Engineer: The target is a response regulator transcription factor from an Anaerolineae bacterium, possibly just one domain of it. Our binder is an antibody Fv.

Target: MTDIFIISEYLMFGHGLESLLTEEKELNVVGHEKDFDLALEKIRKLQPDVVVVFGNASDKAYLSIMSILEAKPNTQIIGVSVQDNTCYTYRATRWNALDVSDLVNAIKGDSTVELKYVC

Starting design: VH: EVQLQESGAELVRPGTSVKMSCKAAGYTFARYFIGWVKQRPGHGLEWIGDIYPGRGRTNYNEKFKGKATLTADTSSSTAYMQLSSLTSEDSALYYCARVSYTLSDPGSYWGQGTLVTVSA VL: DIVMTQSPASLSASVGETVTITCRASENIYNDLTWYQQKQGKSPQLLVYNADNLAEGVPSRFSGSGSGTQFSLKINSLQPEDFGSYYCQHRLSIPITFGTGTKLEIK

Backbone model:
Amino acid sequence: MTDIFIISEYLMFGHGLESLLTEEKELNVVGHEKDFDLALEKIRKLQPDVVVVFGNASDKAYLSIMSILEAKPNTQIIGVSVQDNTCYTYRATRWNALDVSDLVNAIKGDSTVELKYVC
Amino acid sequence: EVQLQESGAELVRPGTSVKMSCKAAGYTFARYFIGWVKQRPGHGLEWIGDIYPGRGRTNYNEKFKGKATLTADTSSSTAYMQLSSLTSEDSALYYCARVSYTLSDPGSYWGQGTLVTVSA
Amino acid sequence: DIVMTQSPASLSASVGETVTITCRASENIYNDLTWYQQKQGKSPQLLVYNADNLAEGVPSRFSGSGSGTQFSLKINSLQPEDFGSYYCQHRLSIPITFGTGTKLEIK
């Protein structure tokens, strides 16, 4: 069973998605908030597998993703733009870099955050 | 309809343990947290902890770590709380409650309470 | 821990009066504030969630307000069934904490 947390300033979209996901037996919406900072606190408590963020892709998109990953490092993040139906999927891998060769290996694709457009 | 049925009152001796139950009906048990709350006259309501039965994950108030143990059995839709090393301070009414963290279903459904009396 | 302080601790009022109960959080809890009513010998019942949303079946004479650290529950035109104890609660972080409680008694 996959635990999902929804962050949405757009109540209609958030409720609509929650209703649809509840019909799927293998999915569970464990939380839903519109305030981002409140959502982060609840993500730390609820430890969801997936965080879905409704909003506009903006200058703050990177800050939102890193803040969510700090709250739950292994969370998959799906960003949904309400303006153009563009979706982003984020997954992160955390690793230690002891020297520049570790960074070089990560650049070659050994352990990196995968950024992917899905919609 | 959502219902939480708690086990009956307990009269127990200091230094022993007690295990109480909270049987859920009317919803998918694995999908919601079950919280446990202590009530004594003059002390209001104290949150003990909660359990997410779908994953068996628990959260505890630090005050009750080592005192309370939360478990759940999804096949019987029953949550359990065990209190260990009982003292007179553990004499209280104990509630279980279903908790939701979604905007569309704020639901808070409570059991009727289990009275625990610790007496020498 | 976030400390939730209610005021007053007890309150006497007559049927038909309007009363206000307050809840102060020691830290910003945004709008994550729940109000419960507990009648003598009964379990707590949800009244208000997210500071100002009435739970299903709760009479419109109840209203919640506030955000941040200051919250209020207002009861207009008290009815006999409104007497009992009232508790606020946050569920923002661990530990979840309740307010100290307000006992509303008939005058």

What is the site like?

Analyst: It spans helices, strands and loops, mixing acidic D3 and D49, basic K42 and K45, and hydrophobic L38 and L46. Those are target residues; antibody residues are marked heavy or light, numbered sequentially along each chain. All structures and binding changes here are computed predictions, not measurements.

Engineer: Take heavy A30→L/R31→K/R57→S/Y101→Q. Heavy A30 grazes target M1. Heavy R31 hydrogen-bonds to target E24, L27 and N28, heavy R57 to L46, and heavy Y101 to H32 and K45. Does this mutant disrupt association?

Analyst: Yes, predicted association is disrupted, so the starting design stays. No reliable pose emerges. Lost hydrogen bonds may contribute, but no single mutation can be blamed.

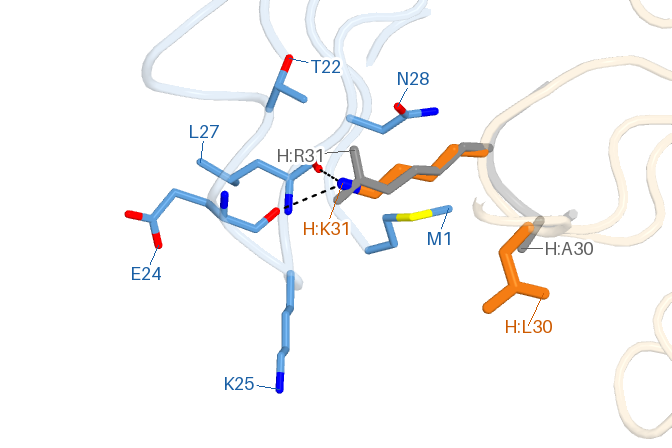
Heavy R31→K/A30→L near target M1, E24, L27 and N28, with old side chains gray, new ones orange and target residues blue. These views use one predicted model apiece and draw its polar contacts as dashes; only those that persist from model to model count as bonds in the text.

Engineer: In heavy G54→I/R55→I/Y101→Q/L103→N, the glycine skims target M1, the arginine salt-bridges D3 and D49, the tyrosine contacts H32, K45 and L46, and the leucine rests against H32. Would this mature affinity?

Analyst: No, predicted affinity erodes sharply, and the pose is uncertain. Removing a positive charge beside two target aspartates is one plausible cost.

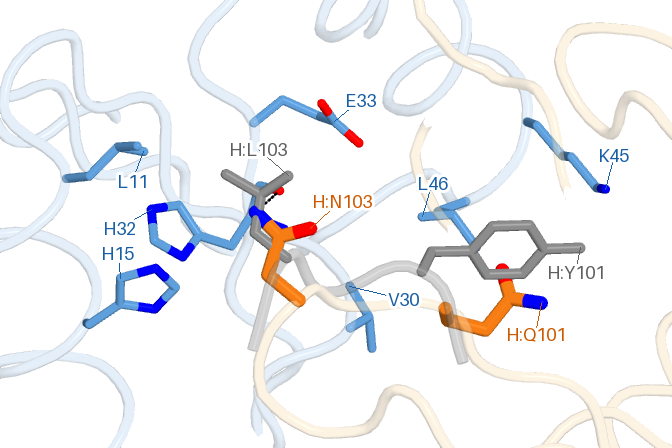
Heavy Y101→Q/L103→N near target H32, K45 and L46.

Engineer: Consider heavy R55→K/L103→F with light I94→V. Heavy R55 bonds to target M1's backbone besides the aspartates, heavy L103 touches target H32, and light I94 just reaches target K45. Is this a gain-of-binding mutant?

Analyst: Yes, it gains predicted binding and becomes the best design so far. Lysine keeps both salt bridges, phenylalanine adds target L11 and H15, and valine settles against K45. Broader packing may explain the gain.

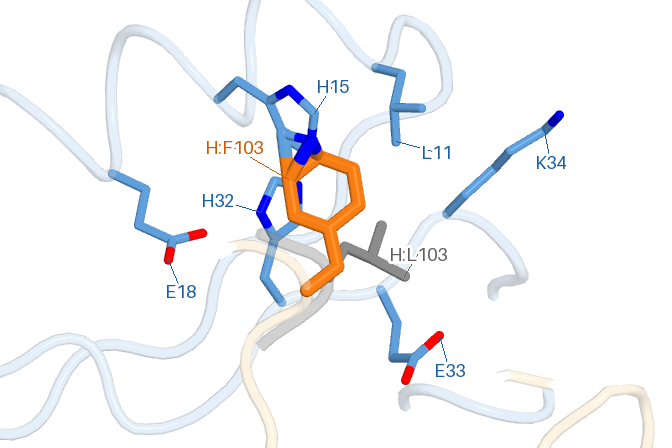
Heavy L103→F near target L11, H15 and H32.

Engineer: What's the verdict on heavy S104→R with light D32→I/V94→I/I96→V? The serine hydrogen-bonds to target E18, the aspartate pairs with K42, and the other two lie against K45.

Analyst: Unfavorable: much weaker predicted binding, without a dependable pose. Replacing target K42's charge partner with a hydrocarbon side chain probably contributes.

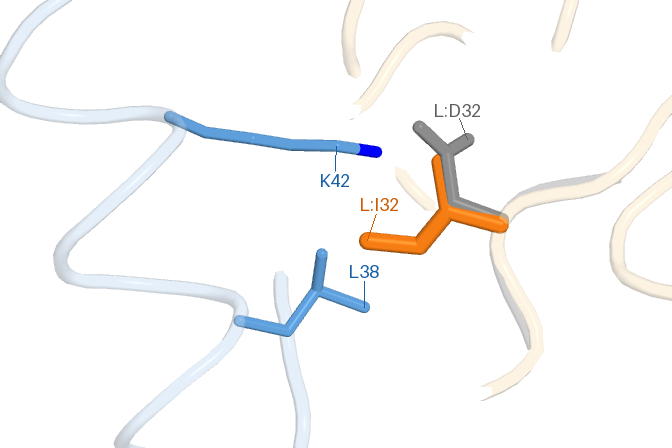
Light D32→I near target L38 and K42, overlaid on the earlier design's pose.

Engineer: In heavy F33→Y/T102→L/F103→L with light L92→Y, heavy F33 touches target L46, and heavy T102 hydrogen-bonds to target E18 while contacting V29 and G31. Heavy F103 covers target L11, H15 and H32, and light L92 meets E41. Is binding strengthened, weakened or preserved?

Analyst: Strengthened, by this estimate, and all four carry forward. Heavy Y33 keeps target L46, heavy L102 keeps its packing without the hydrogen bond, and heavy L103 retains only H32. Light Y92 adds target L38, and heavy R57 gains Q47, although heavy Y101 loses its bond to K45. The added packing may outweigh the losses.

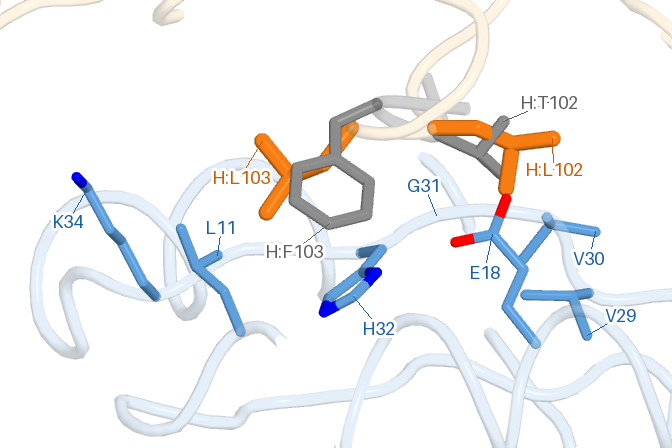
Heavy T102→L/F103→L near target E18, V29, G31 and H32.

Engineer: Does heavy K55→N/N59→V/L103→I with light I96→L disrupt association? The lysine bridges target D3 and D49, heavy L103 meets target H32, and the other two brush K45.

Analyst: Yes, predicted association is badly disrupted, leaving the placement unclear. Neutral asparagine cannot supply the lysine's salt bridges, a likely part of the problem.

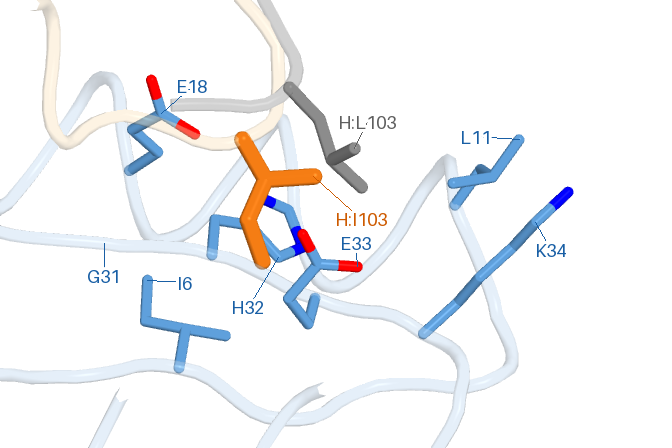
Heavy L103→I near target L11, H32 and E33, overlaid on the earlier design's pose.

Engineer: Would heavy R31→K/V99→I with light N31→D/R91→M mature affinity? Heavy R31 hydrogen-bonds to target E24, K25, L27 and N28, while heavy V99 has no lasting contact. Light N31 and R91 graze target L38 and K42, respectively.

Analyst: Yes, predicted affinity matures, making this the best design so far. Light D31 salt-bridges target K34, plausibly helping through charge complementarity. Heavy K31 drops target K25 but gains M1, while heavy I99 and light M91 remain peripheral. Elsewhere, heavy N59 and Y101 gain contacts with target K45, and light Y30 with D35.

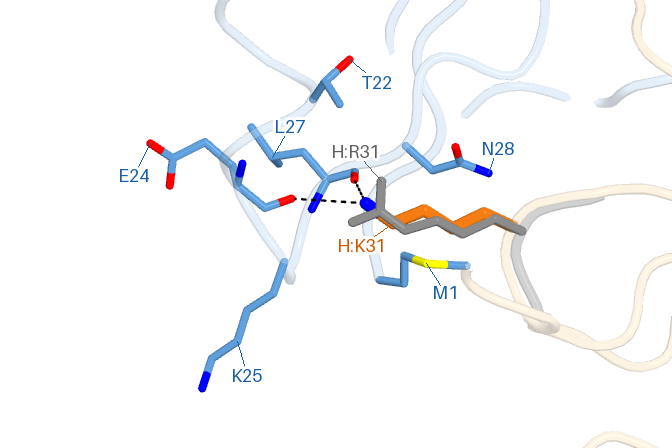
Heavy R31→K near target M1, E24, K25, L27 and N28.

Engineer: Take heavy K31→R/Y33→I/K55→R with light Y92→L. Heavy K31 contacts target M1, E24, L27 and N28, heavy Y33 meets L46, heavy K55 bridges D3 and D49, and light Y92 covers L38 and E41. Does it gain binding?

Analyst: No, it loses predicted binding. The arginines and leucine keep most contacts, but heavy I33 scarcely reaches target L46. Heavy N59 and L103 also release target K45 and E33, respectively. An aromatic ring at heavy 33 may span the gap better.

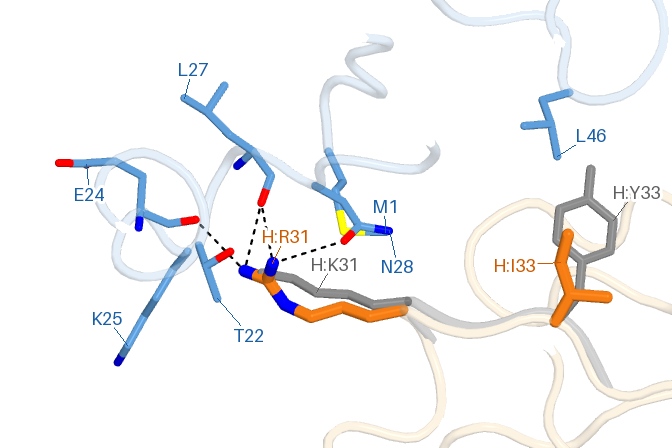
Heavy K31→R/Y33→I near target E24, L27, N28 and L46.

Engineer: What's the verdict on heavy Y33→K/D50→S/Y52→F with light Y92→F? Heavy Y33 touches target L46, heavy D50 pairs with K45, heavy Y52 hydrogen-bonds to D3 and N28, and light Y92 covers L38 and E41.

Analyst: Unfavorable: far weaker predicted binding, with no trustworthy pose. Serine removes a charge partner, and phenylalanine lacks heavy Y52's hydroxyl. Either could matter, as could lysine beside hydrophobic target L46.

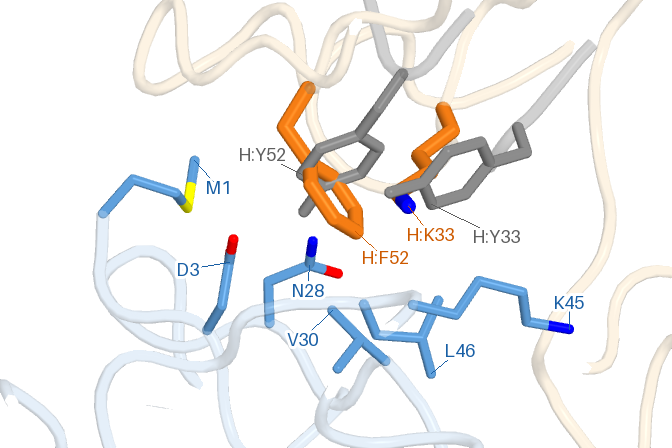
Heavy Y52→F/Y33→K near target D3, N28, K45 and L46.

Engineer: In heavy K31→Y/Y52→R/S104→R with light D31→T, the lysine contacts target M1, E24, L27 and N28, and the tyrosine D3, N28 and V30. The serine skims target H15 and E18, and the aspartate bridges K34. Does binding strengthen, weaken or hold?

Analyst: It weakens greatly, by this estimate. The new contacts are unresolved, but losing the salt bridge and the tyrosine's hydrogen-bond geometry could both hurt.

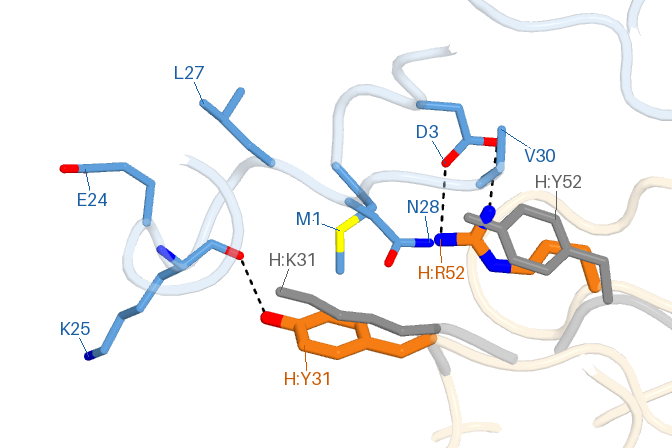
Heavy K31→Y/Y52→R near target M1, D3, N28 and V30.

Engineer: Does heavy Y52→G/L102→E with light Y30→R disrupt association? Heavy Y52 engages target D3, N28 and V30, heavy L102 lies against E18, V29 and G31, and light Y30 against D35, D37 and L38.

Analyst: Yes, severely in the prediction, and no clear pose remains. Glycine removes a whole contacting side chain, while glutamate might be repelled by target E18.

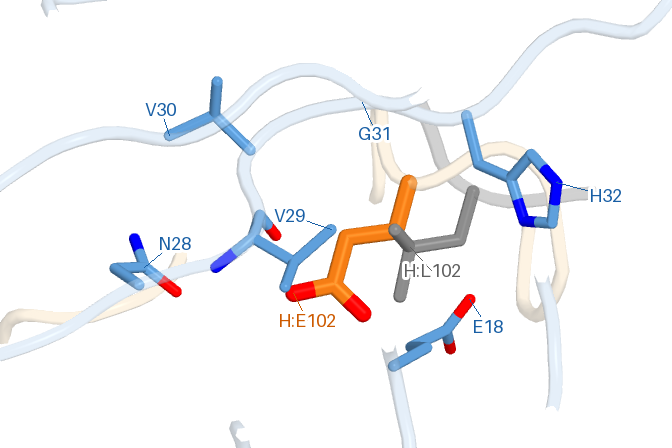
Heavy L102→E near target E18, V29 and G31, overlaid on the earlier design's pose.

Engineer: Would heavy D50→G/N59→D with light Y92→W mature affinity? The aspartate salt-bridges target K45, the asparagine leans on it, and the tyrosine covers L38 and E41.

Analyst: No, predicted affinity erodes steeply, with the arrangement uncertain. An acid at heavy 59 may not substitute for heavy D50, though tryptophan's bulk could also be responsible.

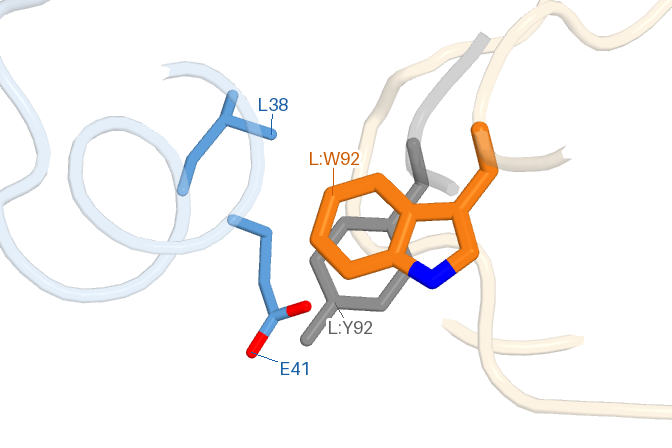
Light Y92→W near target L38 and E41.

Engineer: Consider heavy K31→R/I99→V/L102→T/L103→F. The lysine contacts target M1, E24, L27 and N28, and the isoleucine nothing consistently. The first leucine meets target E18, V29 and G31, the second H32 and E33. Is this a gain-of-binding mutant?

Analyst: No, it loses predicted binding. Threonine regains its hydrogen bond to target E18, but arginine gives up M1, phenylalanine trades H32 and E33 for H15, and heavy N59 releases K45. The restored bond apparently cannot offset the altered packing.

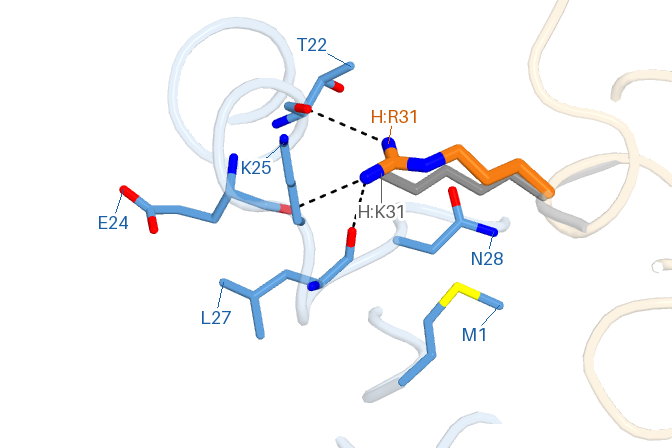
Heavy K31→R near target M1, E24, L27 and N28.

Engineer: What's the verdict on light S93→G/P95→V? The serine grazes target E41, and the proline has no persistent contact.

Analyst: Favorable: stronger predicted binding, so this becomes the best design so far. Glycine only brushes target E41 and K45, and the new valine makes no stable contact. Between them, however, light V94 gains a backbone hydrogen bond to target K45, perhaps because the loop is freer to adjust. Meanwhile, heavy K31 and K55 lose bonds to target E24 and M1, respectively, and heavy N59 loses its packing against K45.

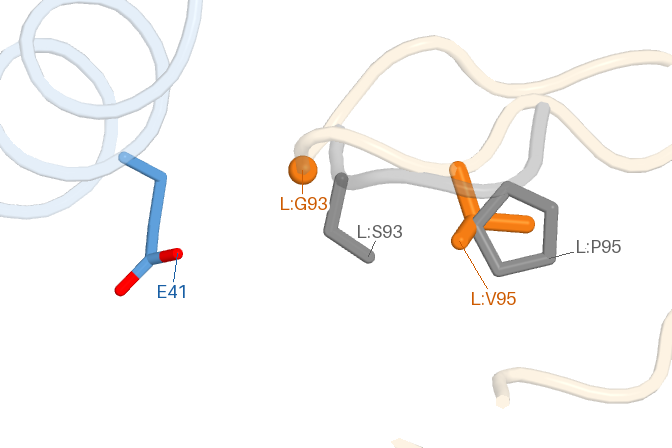
Light S93→G/P95→V near target E41.

Engineer: In heavy Y52→L with light M91→Y/V94→F, the tyrosine engages target D3, N28 and V30, the methionine skims K42, and the valine holds K45. Is binding strengthened, weakened or preserved?

Analyst: Greatly weakened, by this estimate, with no convincing pose. Leucine cannot make the tyrosine's side-chain hydrogen bonds, and two new rings may crowd the light-chain loop.

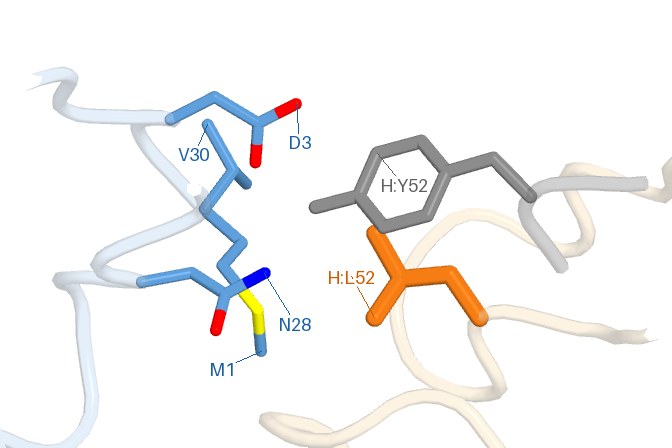
Heavy Y52→L near target D3, N28 and V30.

Engineer: Does heavy D50→N/N59→I with light Y30→Q disrupt association? The aspartate bridges target K45, the asparagine grazes it, and the tyrosine covers D35, D37 and L38.

Analyst: Yes, predicted association is strongly disrupted. Heavy N50 loses contact, heavy I59 only brushes target L46, and light Q30 hardly reaches D35 and L38. Heavy R57 and Y101 lose hydrogen bonds, though heavy K31 and light V94 gain contacts. The missing charge and aromatic surface are likely causes.

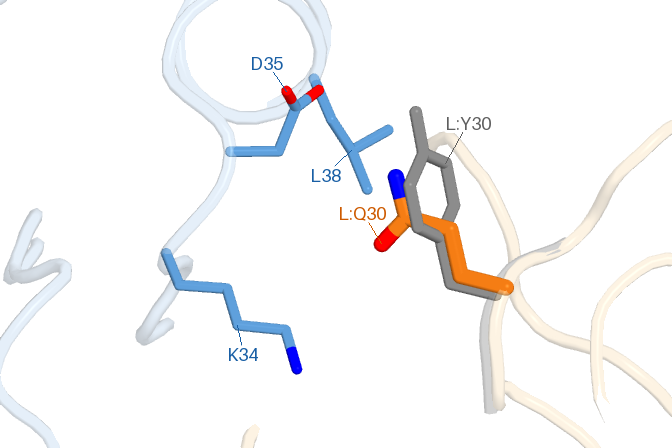
Light Y30→Q near target K34, D35 and L38, with the old binder overlaid on the new pose.

Engineer: Would heavy Y52→T/G54→K/L103→H/S104→G mature affinity? The tyrosine engages target D3, N28 and V30, and the leucine H32 and E33. The glycine skims target M1, and the serine H15 and E18.

Analyst: No, predicted affinity erodes sharply, and the pose is unresolved. Threonine is probably too short to replace the tyrosine, though the other mutations may contribute.

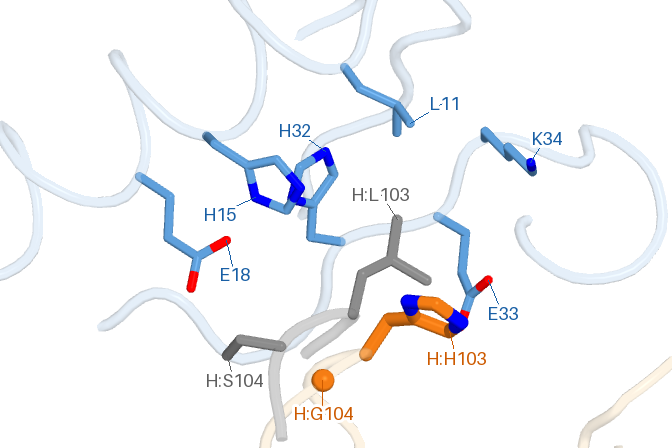
Heavy L103→H/S104→G near target H15, E18, H32 and E33.

Engineer: Which design comes out best overall?

Analyst: The one carrying heavy R31→K/F33→Y/R55→K/V99→I/T102→L and light N31→D/R91→M/L92→Y/S93→G/I94→V/P95→V. Its predicted binding is far better than the starting design's, with moderate confidence in the interface.

Final design: VH: EVQLQESGAELVRPGTSVKMSCKAAGYTFAKYYIGWVKQRPGHGLEWIGDIYPGKGRTNYNEKFKGKATLTADTSSSTAYMQLSSLTSEDSALYYCARISYLLSDPGSYWGQGTLVTVSA VL: DIVMTQSPASLSASVGETVTITCRASENIYDDLTWYQQKQGKSPQLLVYNADNLAEGVPSRFSGSGSGTQFSLKINSLQPEDFGSYYCQHMYGVVITFGTGTKLEIK

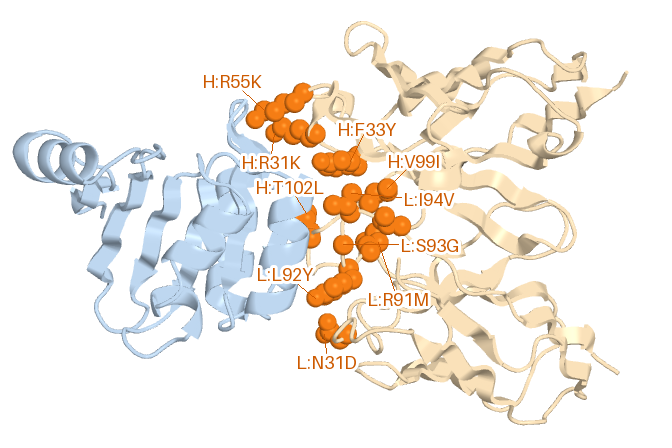
The final complex, with the target pale blue, the binder pale orange and side chains that differ from the start as orange spheres.

Engineer: So what does this target want from a binder?

Analyst: The predictions favor matched charges: a positive side chain at heavy 55 for target D3 and D49, and aspartates at heavy 50, light 31 and light 32 for target K45, K34 and K42, respectively.

They also favor tyrosines: heavy Y52 bonding to target D3 and N28, heavy Y33 and Y101 against L46, and light Y30 and Y92 around L38. Heavy K31 suits target L27 and N28, and heavy L102 and L103 suit the target's V29 to E33 stretch. Light V94 holds target K45, apparently helped by a more flexible loop.

They argue against neutralizing those charges, putting an acid beside target E18, or replacing heavy Y52, since every mutant lacking it fares far worse. Because the mutations always come in groups, each single-position preference remains an inference.